Designing a minibinder against ferredoxin

The target is ferredoxin: MKSYRLHTFVCQGKQCSAKGSEAIHESLKEKIRDRGLKGEVKSSRSGCLGVCRETGVAGEYSPVIVVYPEGTWYRNVTIEDVDEIIEKHLKGGQPVERLLHFRLDTKTV

The starting minibinder is: ETITLSIDKKRGGYYAQSSKGEEYILFIGDKKSYLYEVLNDPDDPKELNEKEAKEALKRFKKFIKRYV

Predicted structure:
């Protein structure tokens, strides 16, 4: 059995939902399927990911997406960014730098 | 066998994935926590109260101990 290579989580917290995060998730899900990534890449909803607390300004970084296992956190994602995220990051392995909020180091043991 | 870890305690993100395809994902937020458990493919995450989140973190730690 094989795990997903990448698993995206689209924040559905109050601020992210107000900026259209559900449509972003649905677009990711459809395009992941349509571009041959199903079974390899997954998009799921998440609750609030807590990024709003970092600035003290509600929604400043919304919508937020996290990509695991890499630990790549994106900010200010719009529906228009979905194609670039899929092609550059999910297929091409290169984070979309202009959206990058934070990136964790992952460890394999 | 291997396990891949991505843990950010500041943001409350806990991710573990084994080479066998087992996946544990936990998000611990201010008022809510979310869990995706092994071989789980949910349409929505399971929302947890504080007690359930503590238990989920224990399960996460037990899962990764199988590999470290």
């Amino acid at each position: 059995m094989k795990s997903y290579r990448l698993h995206t989580f689209v924040c559905q917290g109050k601020q992210c939902s107000a900026k259209g995060s559900e449509a972003i998730h649905e677009s990711l899900k459809e395009k992941i399927r349509d571009r041959g990534l199903k079974g390899e890449v997954k998009s799921s909803r998440s609750g609030c990911l807590g990024v709003c607390r970092e600035t003290g300004v509600a929604g400043e970084y919304s919508p937020v997406i996290v990509v695991y296992p890499e630990g790549t956190w994106y900010r200010n994602v719009t529906i228009e960014d979905v194609d670039e995220i899929i092609e550059k990051h999910l297929k091409g392995g290169q984070p979309v730098e202009r959206l990058l909020h934070f990136r964790l180091d992952t460890k394999t043991v | 066998e291997t396990i891949t870890l991505s843990i950010d305690k500041k943001r409350g993100g806990y991710y573990a994935q084994s080479s066998k395809g087992e996946e544990y994902i936990l998000f611990i937020g201010d008022k809510k926590s979310y869990l995706y458990e092994v071989l789980n493919d949910p349409d929505d995450p399971k929302e947890l109260n504080e007690k359930e989140a503590k238990e989920a973190l224990k399960r996460f730690k037990k899962f990764i101990k199988r590999y470290v």

All structures and binding changes described here come from computational prediction, not measurement.

Q: What does p.Gln17Tyr/p.Ile25Tyr/p.Tyr36Ala, spanning three binder strands, do?

A: It is predicted to weaken binding, so the starting design remains the parent sequence. Originally, Gln17 hydrogen-bonds to target Ser3 and Tyr4, Ile25 and Tyr36 lie against target Phe9, and Tyr36 bonds to the target's Arg45 backbone. The variant cannot be placed reliably, so disrupted packing around Phe9 is only a possible cause.

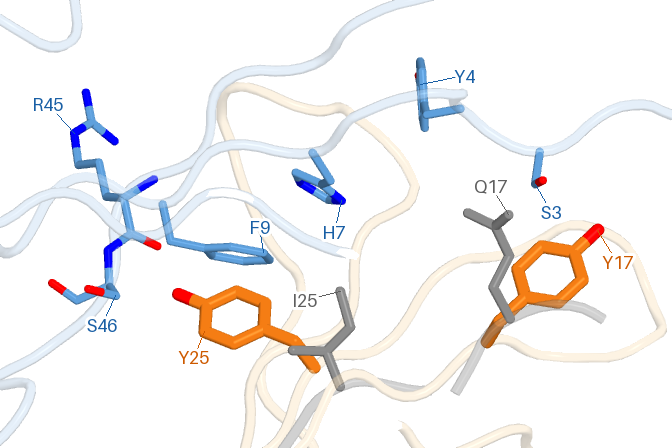
Substitutions p.Gln17Tyr/p.Ile25Tyr are overlaid on the earlier pose, with old side chains gray, new ones orange and target residues, including Ser3, Tyr4 and Phe9, blue. These views use one predicted model apiece and draw its polar contacts as dashes; the discussion ignores those that don't recur across predictions.

Q: How does p.Leu5Tyr, in the first strand, fare?

A: It is predicted to bind better and becomes the parent sequence. The backbone hydrogen bond to target Lys107 persists, and tyrosine adds packing against target Lys107 and Val109. Its broad ring probably reinforces the strand pairing.

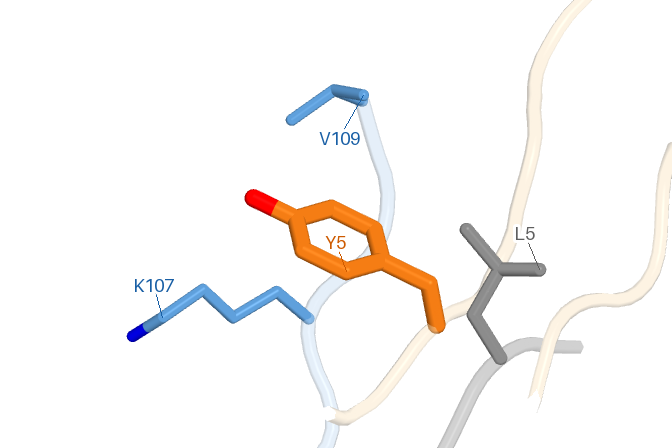
Substitution p.Leu5Tyr is shown beside target Lys107 and Val109.

Q: What about p.Pro45Ala, in a loop?

A: Predicted affinity is far lower, and the substitution is dropped. Proline rests against target Phe9 and Ser46, whereas the variant has no dependable binding geometry. Proline's packing or rigidity may matter in this particular sequence.

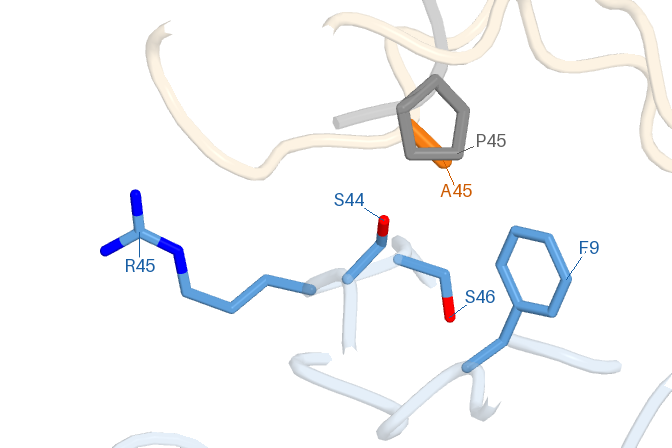
Substitution p.Pro45Ala appears with target Phe9, Arg45 and Ser46.

Q: And if it comes in the combination p.Gly13Leu/p.Val38Leu/p.Pro45Ala?

A: This is a better predicted binder, and all three substitutions carry forward. In the second strand, Gly13 only grazes target Tyr68, but leucine reaches target Trp73, Phe102 and Leu104. Loop residue 38 extends its contact from target Ser3 to Tyr4 as well, and Ala45 pairs backbones with target Arg45. Added hydrophobic burial may explain the gain, and alanine's effect evidently depends on context.

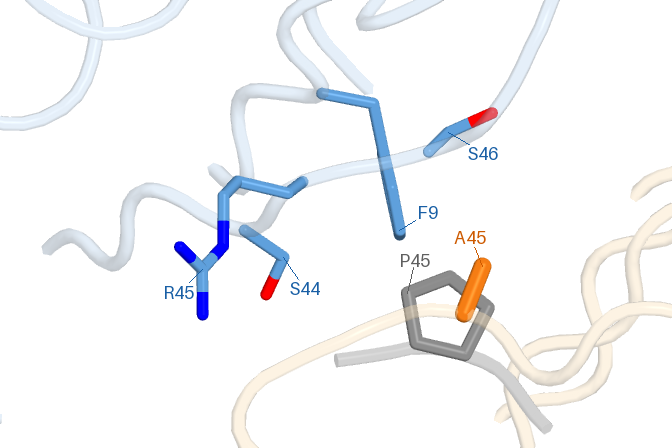
Substitution p.Pro45Ala is drawn near target Phe9, Ser44, Arg45 and Ser46.

Q: What follows from p.Arg11Gln/p.Leu13Lys/p.Glu22Ser?

A: It is predicted to bind far worse and is discarded. In the parent sequence, loop residue Arg11 forms a salt bridge with target Glu54, Leu13 covers a hydrophobic patch, and Glu22 hardly meets target Met1. No trustworthy complex emerges, but losing the bridge and putting charge on that patch could both hurt.

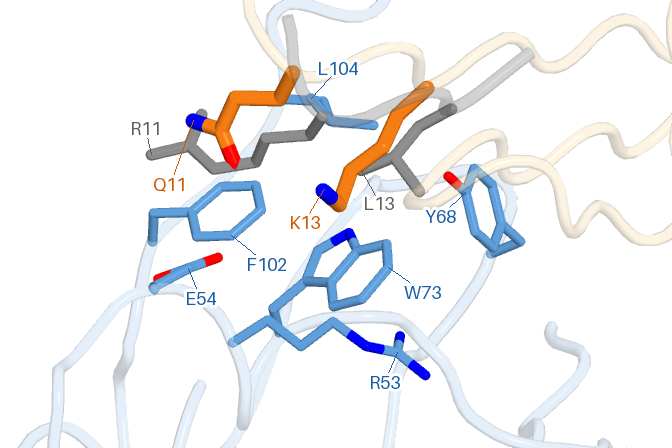
Substitutions p.Arg11Gln/p.Leu13Lys appear with target Glu54, Trp73, Phe102 and Leu104.

Q: What does reversing a third-strand charge with p.Glu23Arg do?

A: Predicted affinity is lower, so glutamate stays. Its hydrogen bond to target His7 gives way to arginine packing against target Tyr4, while binder Leu13 loses target Phe102 and Leu104. The histidine may prefer an acidic partner.

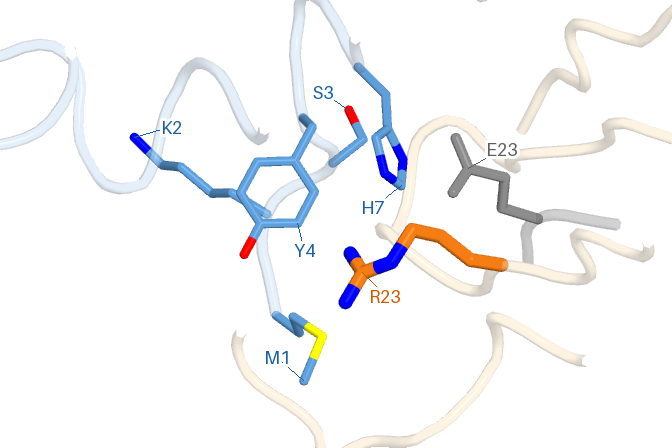
Substitution p.Glu23Arg is shown with target Tyr4 and His7.

Q: How about p.Ile25Met, on the same strand?

A: It is predicted to strengthen binding and joins the parent sequence. Both side chains contact target Phe9 and Tyr68, but flexible, unbranched methionine may fit these rings better. Other contacts rearrange too, with binder Phe27 trading target Phe9 for Cys48.

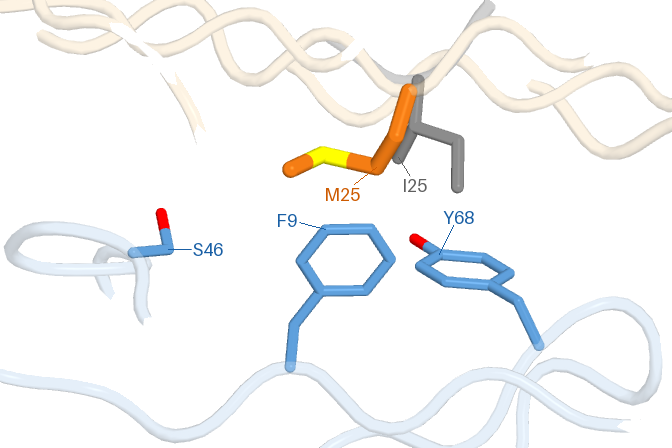
Substitution p.Ile25Met appears beside target Phe9, Ser46 and Tyr68.

Q: Does p.Tyr67Phe, in the helix, make a difference?

A: It is predicted to be tolerated, with essentially no change, and is not adopted. Either ring merely brushes target Val109, so the hydroxyl seems to contribute little.

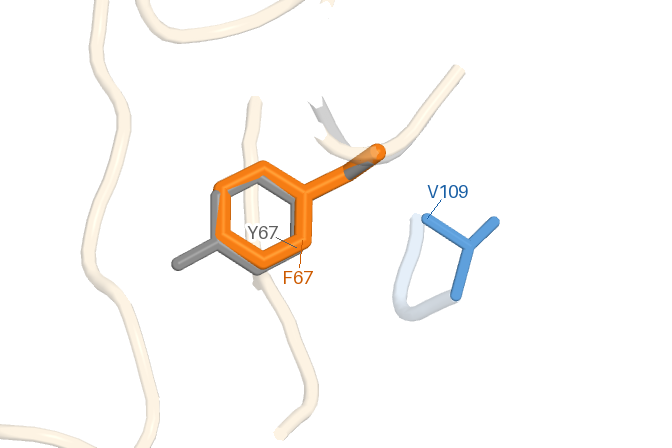
Substitution p.Tyr67Phe is drawn with target Val109.

Q: What happens with p.Ile3Leu/p.Asp8Ser/p.Arg11Val?

A: It is predicted to be very damaging, and the parent sequence stands. Beforehand, Ile3 pairs backbones with target Val109, Asp8 touches target Leu104, and Arg11 engages target Glu54 and Phe102. The variant's placement is uncertain. Valine cannot form the salt bridge, though the other substitutions may share the blame.

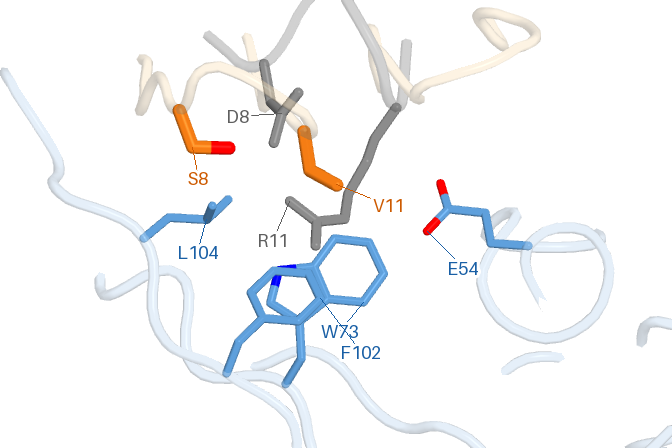
Substitutions p.Asp8Ser/p.Arg11Val appear with target Glu54, Phe102 and Leu104.

Q: Where does p.Ile3Gln/p.Tyr5Val/p.Leu13Ile lead?

A: To a much poorer predicted binder, which is set aside. Backbone bonds to target Lys107 and Val109 survive, but Val5 lacks tyrosine's packing against them, and Ile13 keeps target Trp73 while losing Leu104. Binder Thr4 also loses its hydrogen bond to target Thr108. Strand pairing apparently needs side-chain support.

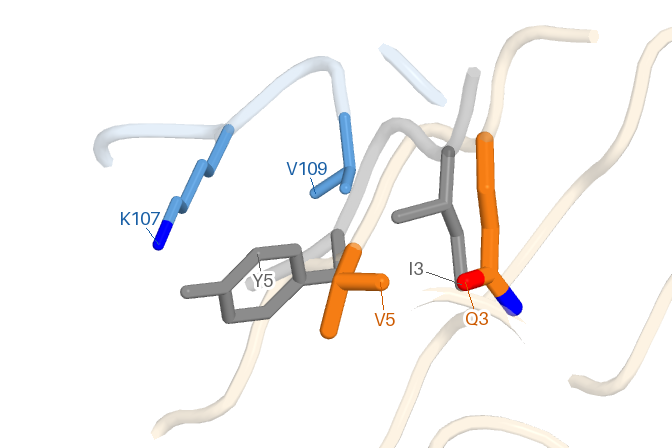
Substitutions p.Ile3Gln/p.Tyr5Val are shown alongside target Lys107 and Val109.

Q: What is the effect of p.Asp41Met, in a loop?

A: It is predicted to weaken binding greatly, so aspartate remains. Asp41 hydrogen-bonds to target Tyr4 and forms a salt bridge with target Lys42. Nonpolar methionine cannot replace that chemistry, which may explain why the variant finds no convincing position on the target.

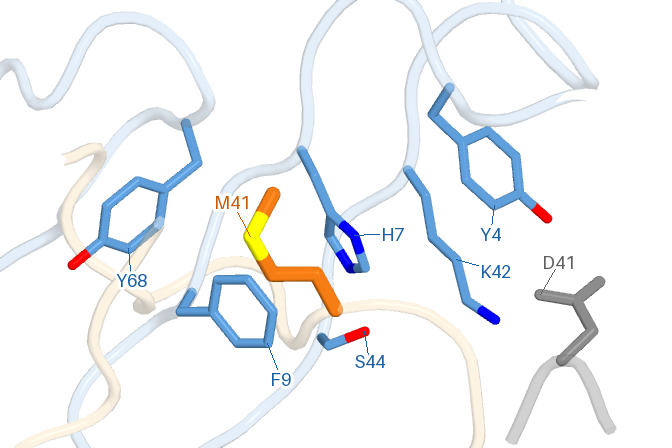
Substitution p.Asp41Met is overlaid on the earlier pose near target Tyr4 and Lys42.

Q: How does p.Met25Leu compare?

A: It is predicted to bind worse, and methionine is retained. Leucine still meets target Phe9 and Tyr68. Elsewhere, binder Ser6 loses target Leu104 and binder Arg11 gains a backbone hydrogen bond to target Arg53. These contacts do not clearly explain the decline.

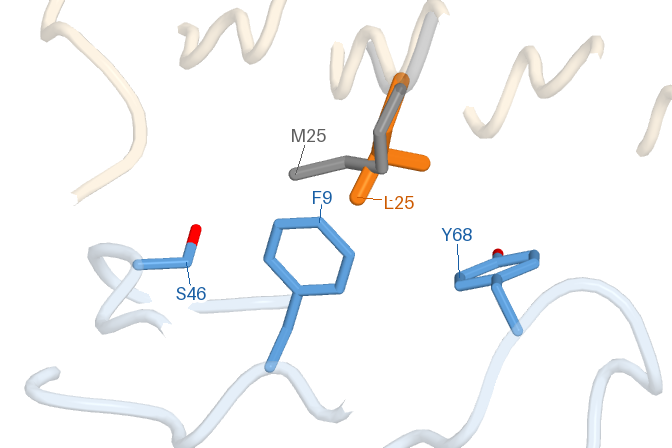
Substitution p.Met25Leu appears with target Phe9, Ser46 and Tyr68.

Q: What comes of p.Leu13Tyr/p.Tyr15Val/p.Pro42Asp?

A: Predicted affinity is much lower, and none is kept. Tyr13 preserves leucine's packing and adds a hydrogen bond to the target's Leu49 backbone. However, second-strand Val15 holds target Tyr68 but loses Pro69, and loop residue 42 gives up its backbone bond to target Lys42. These losses may outweigh the gains.

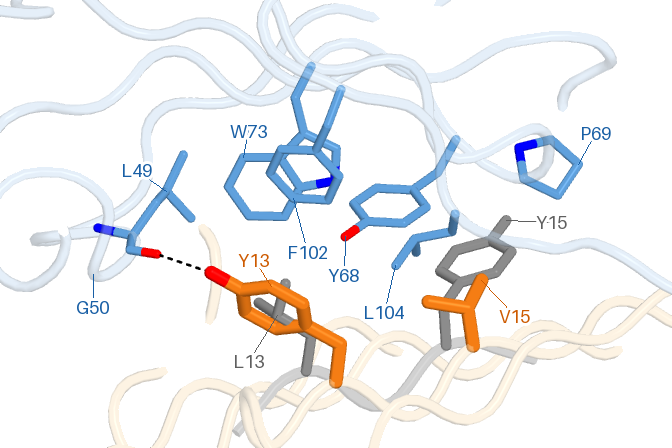
Substitutions p.Leu13Tyr/p.Tyr15Val are drawn with target Leu49, Tyr68, Pro69 and Trp73.

Q: And p.Ser6Ala/p.Glu23Lys/p.Asp30Asn?

A: This variant is predicted to bind far worse and is dropped. First-strand Ala6 touches target Thr106 as well as Leu104, and Lys23 still bonds to target His7, but loop residue 30 loses its salt bridge with target Arg53. The whole binder also shifts, making the cause hard to assign.

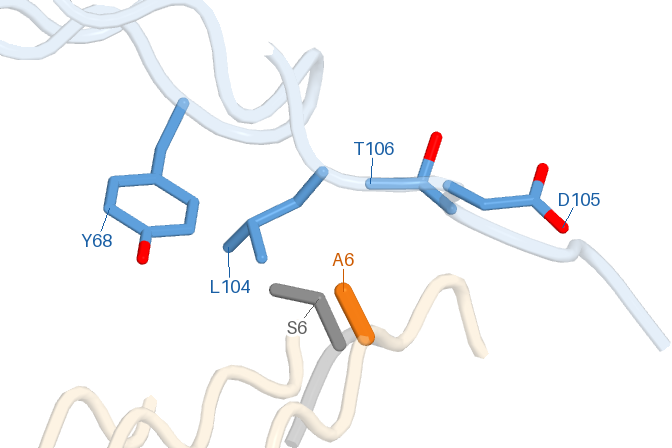
Substitution p.Ser6Ala is shown near target Leu104 and Thr106.

Q: What does p.Thr4Glu do in the first strand?

A: It is predicted to be damaging, so threonine stays. Glutamate lies against target Pro69 and Thr108 but lacks threonine's hydrogen bond to the latter. A short hydroxyl-bearing side chain probably suits that spacing better.

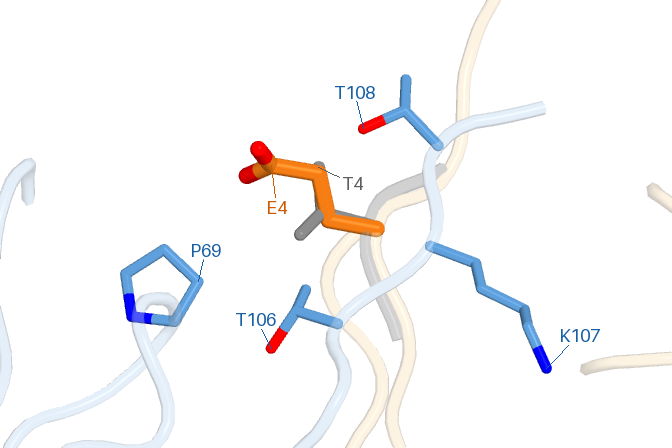
Substitution p.Thr4Glu appears beside target Pro69 and Thr108.

Q: How does p.Leu35Tyr/p.Leu38Gly/p.Asp43Glu fare?

A: Predicted affinity is far higher, and this becomes the parent sequence. Fourth-strand residue 35 has no lasting target contact either way, and Gly38 gives up leucine's packing against target Met1, Ser3 and Tyr4. Loop residue Glu43 keeps the backbone bond to target Ser44 and adds a salt bridge with target Lys29. Glutamate's longer reach is a plausible explanation, though no variant isolates it.

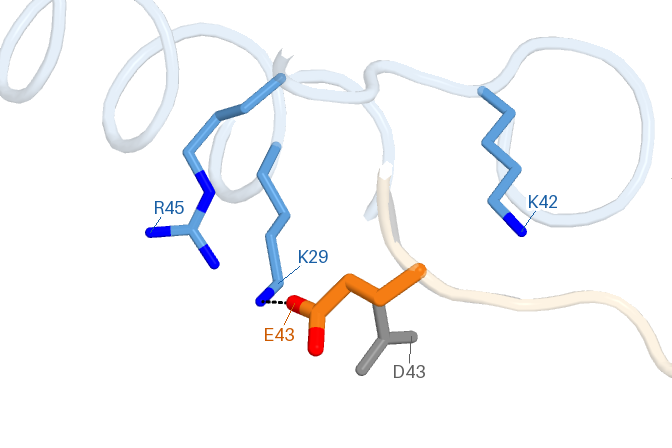
Substitution p.Asp43Glu is drawn with target Lys29, Lys42 and Arg45.

Q: What about p.Ile3Val/p.Arg11Lys/p.Asp44Gln?

A: It is a poorer predicted binder and is not kept. Val3 retains the backbone bond to target Val109, and Lys11 the salt bridge with target Glu54. Loop residue Gln44 hydrogen-bonds to target Arg45 but loses aspartate's salt bridge, while binder Asp41 releases target Tyr4 and binder Pro42 loses its bond to target Lys42. Removing the charge may loosen this loop.

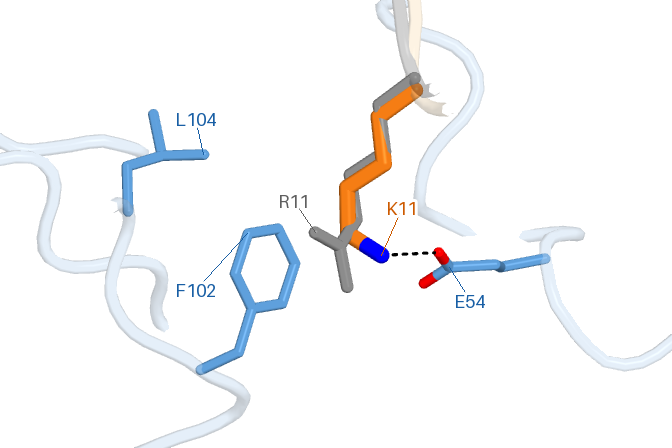
Substitution p.Arg11Lys appears with target Glu54, Phe102 and Leu104.

The best design overall, predicted to bind far better than the start, carries p.Leu5Tyr/p.Gly13Leu/p.Ile25Met/p.Leu35Tyr/p.Val38Gly/p.Asp43Glu/p.Pro45Ala: ETITYSIDKKRGLYYAQSSKGEEYMLFIGDKKSYYYEGLNDPEDAKELNEKEAKEALKRFKKFIKRYV

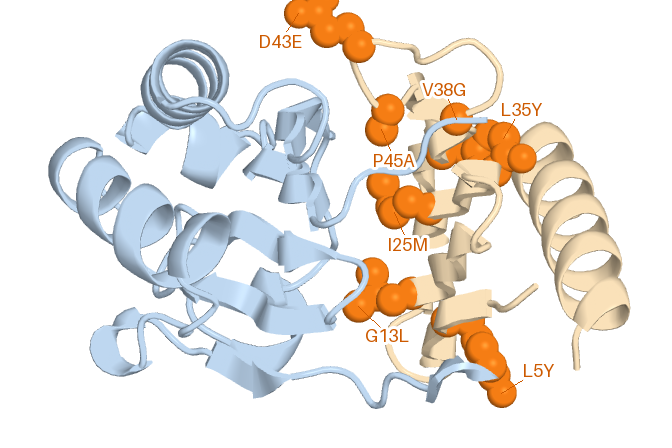
The final complex has the target in pale blue and the binder in pale orange, with side chains that differ from the start as orange spheres.

The predictions favor a binder whose first strand pairs with target Lys107 and Val109, supported by threonine at position 4 and tyrosine at 5. They favor hydrophobic cover too: leucine at 13 for target Trp73 and Leu104, tyrosine at 15 for target Tyr68 and Pro69, and methionine at 25 for target Phe9 and Tyr68. Acidic binder residues at 41, 43 and 44 complement target Lys42, Lys29 and Arg45, while Glu23 suits target His7 and a positive charge at 11 suits target Glu54.

They disfavor removing those charges, shrinking the binder's interface aromatics, or using leucine or isoleucine at 25, and they accept alanine at 45 only alongside other changes. The preferences at binder positions 4, 5, 23, 25 and 41 rest on single substitutions, while those at 11, 13, 15, 43 and 44 are inferred from combined changes and are less certain.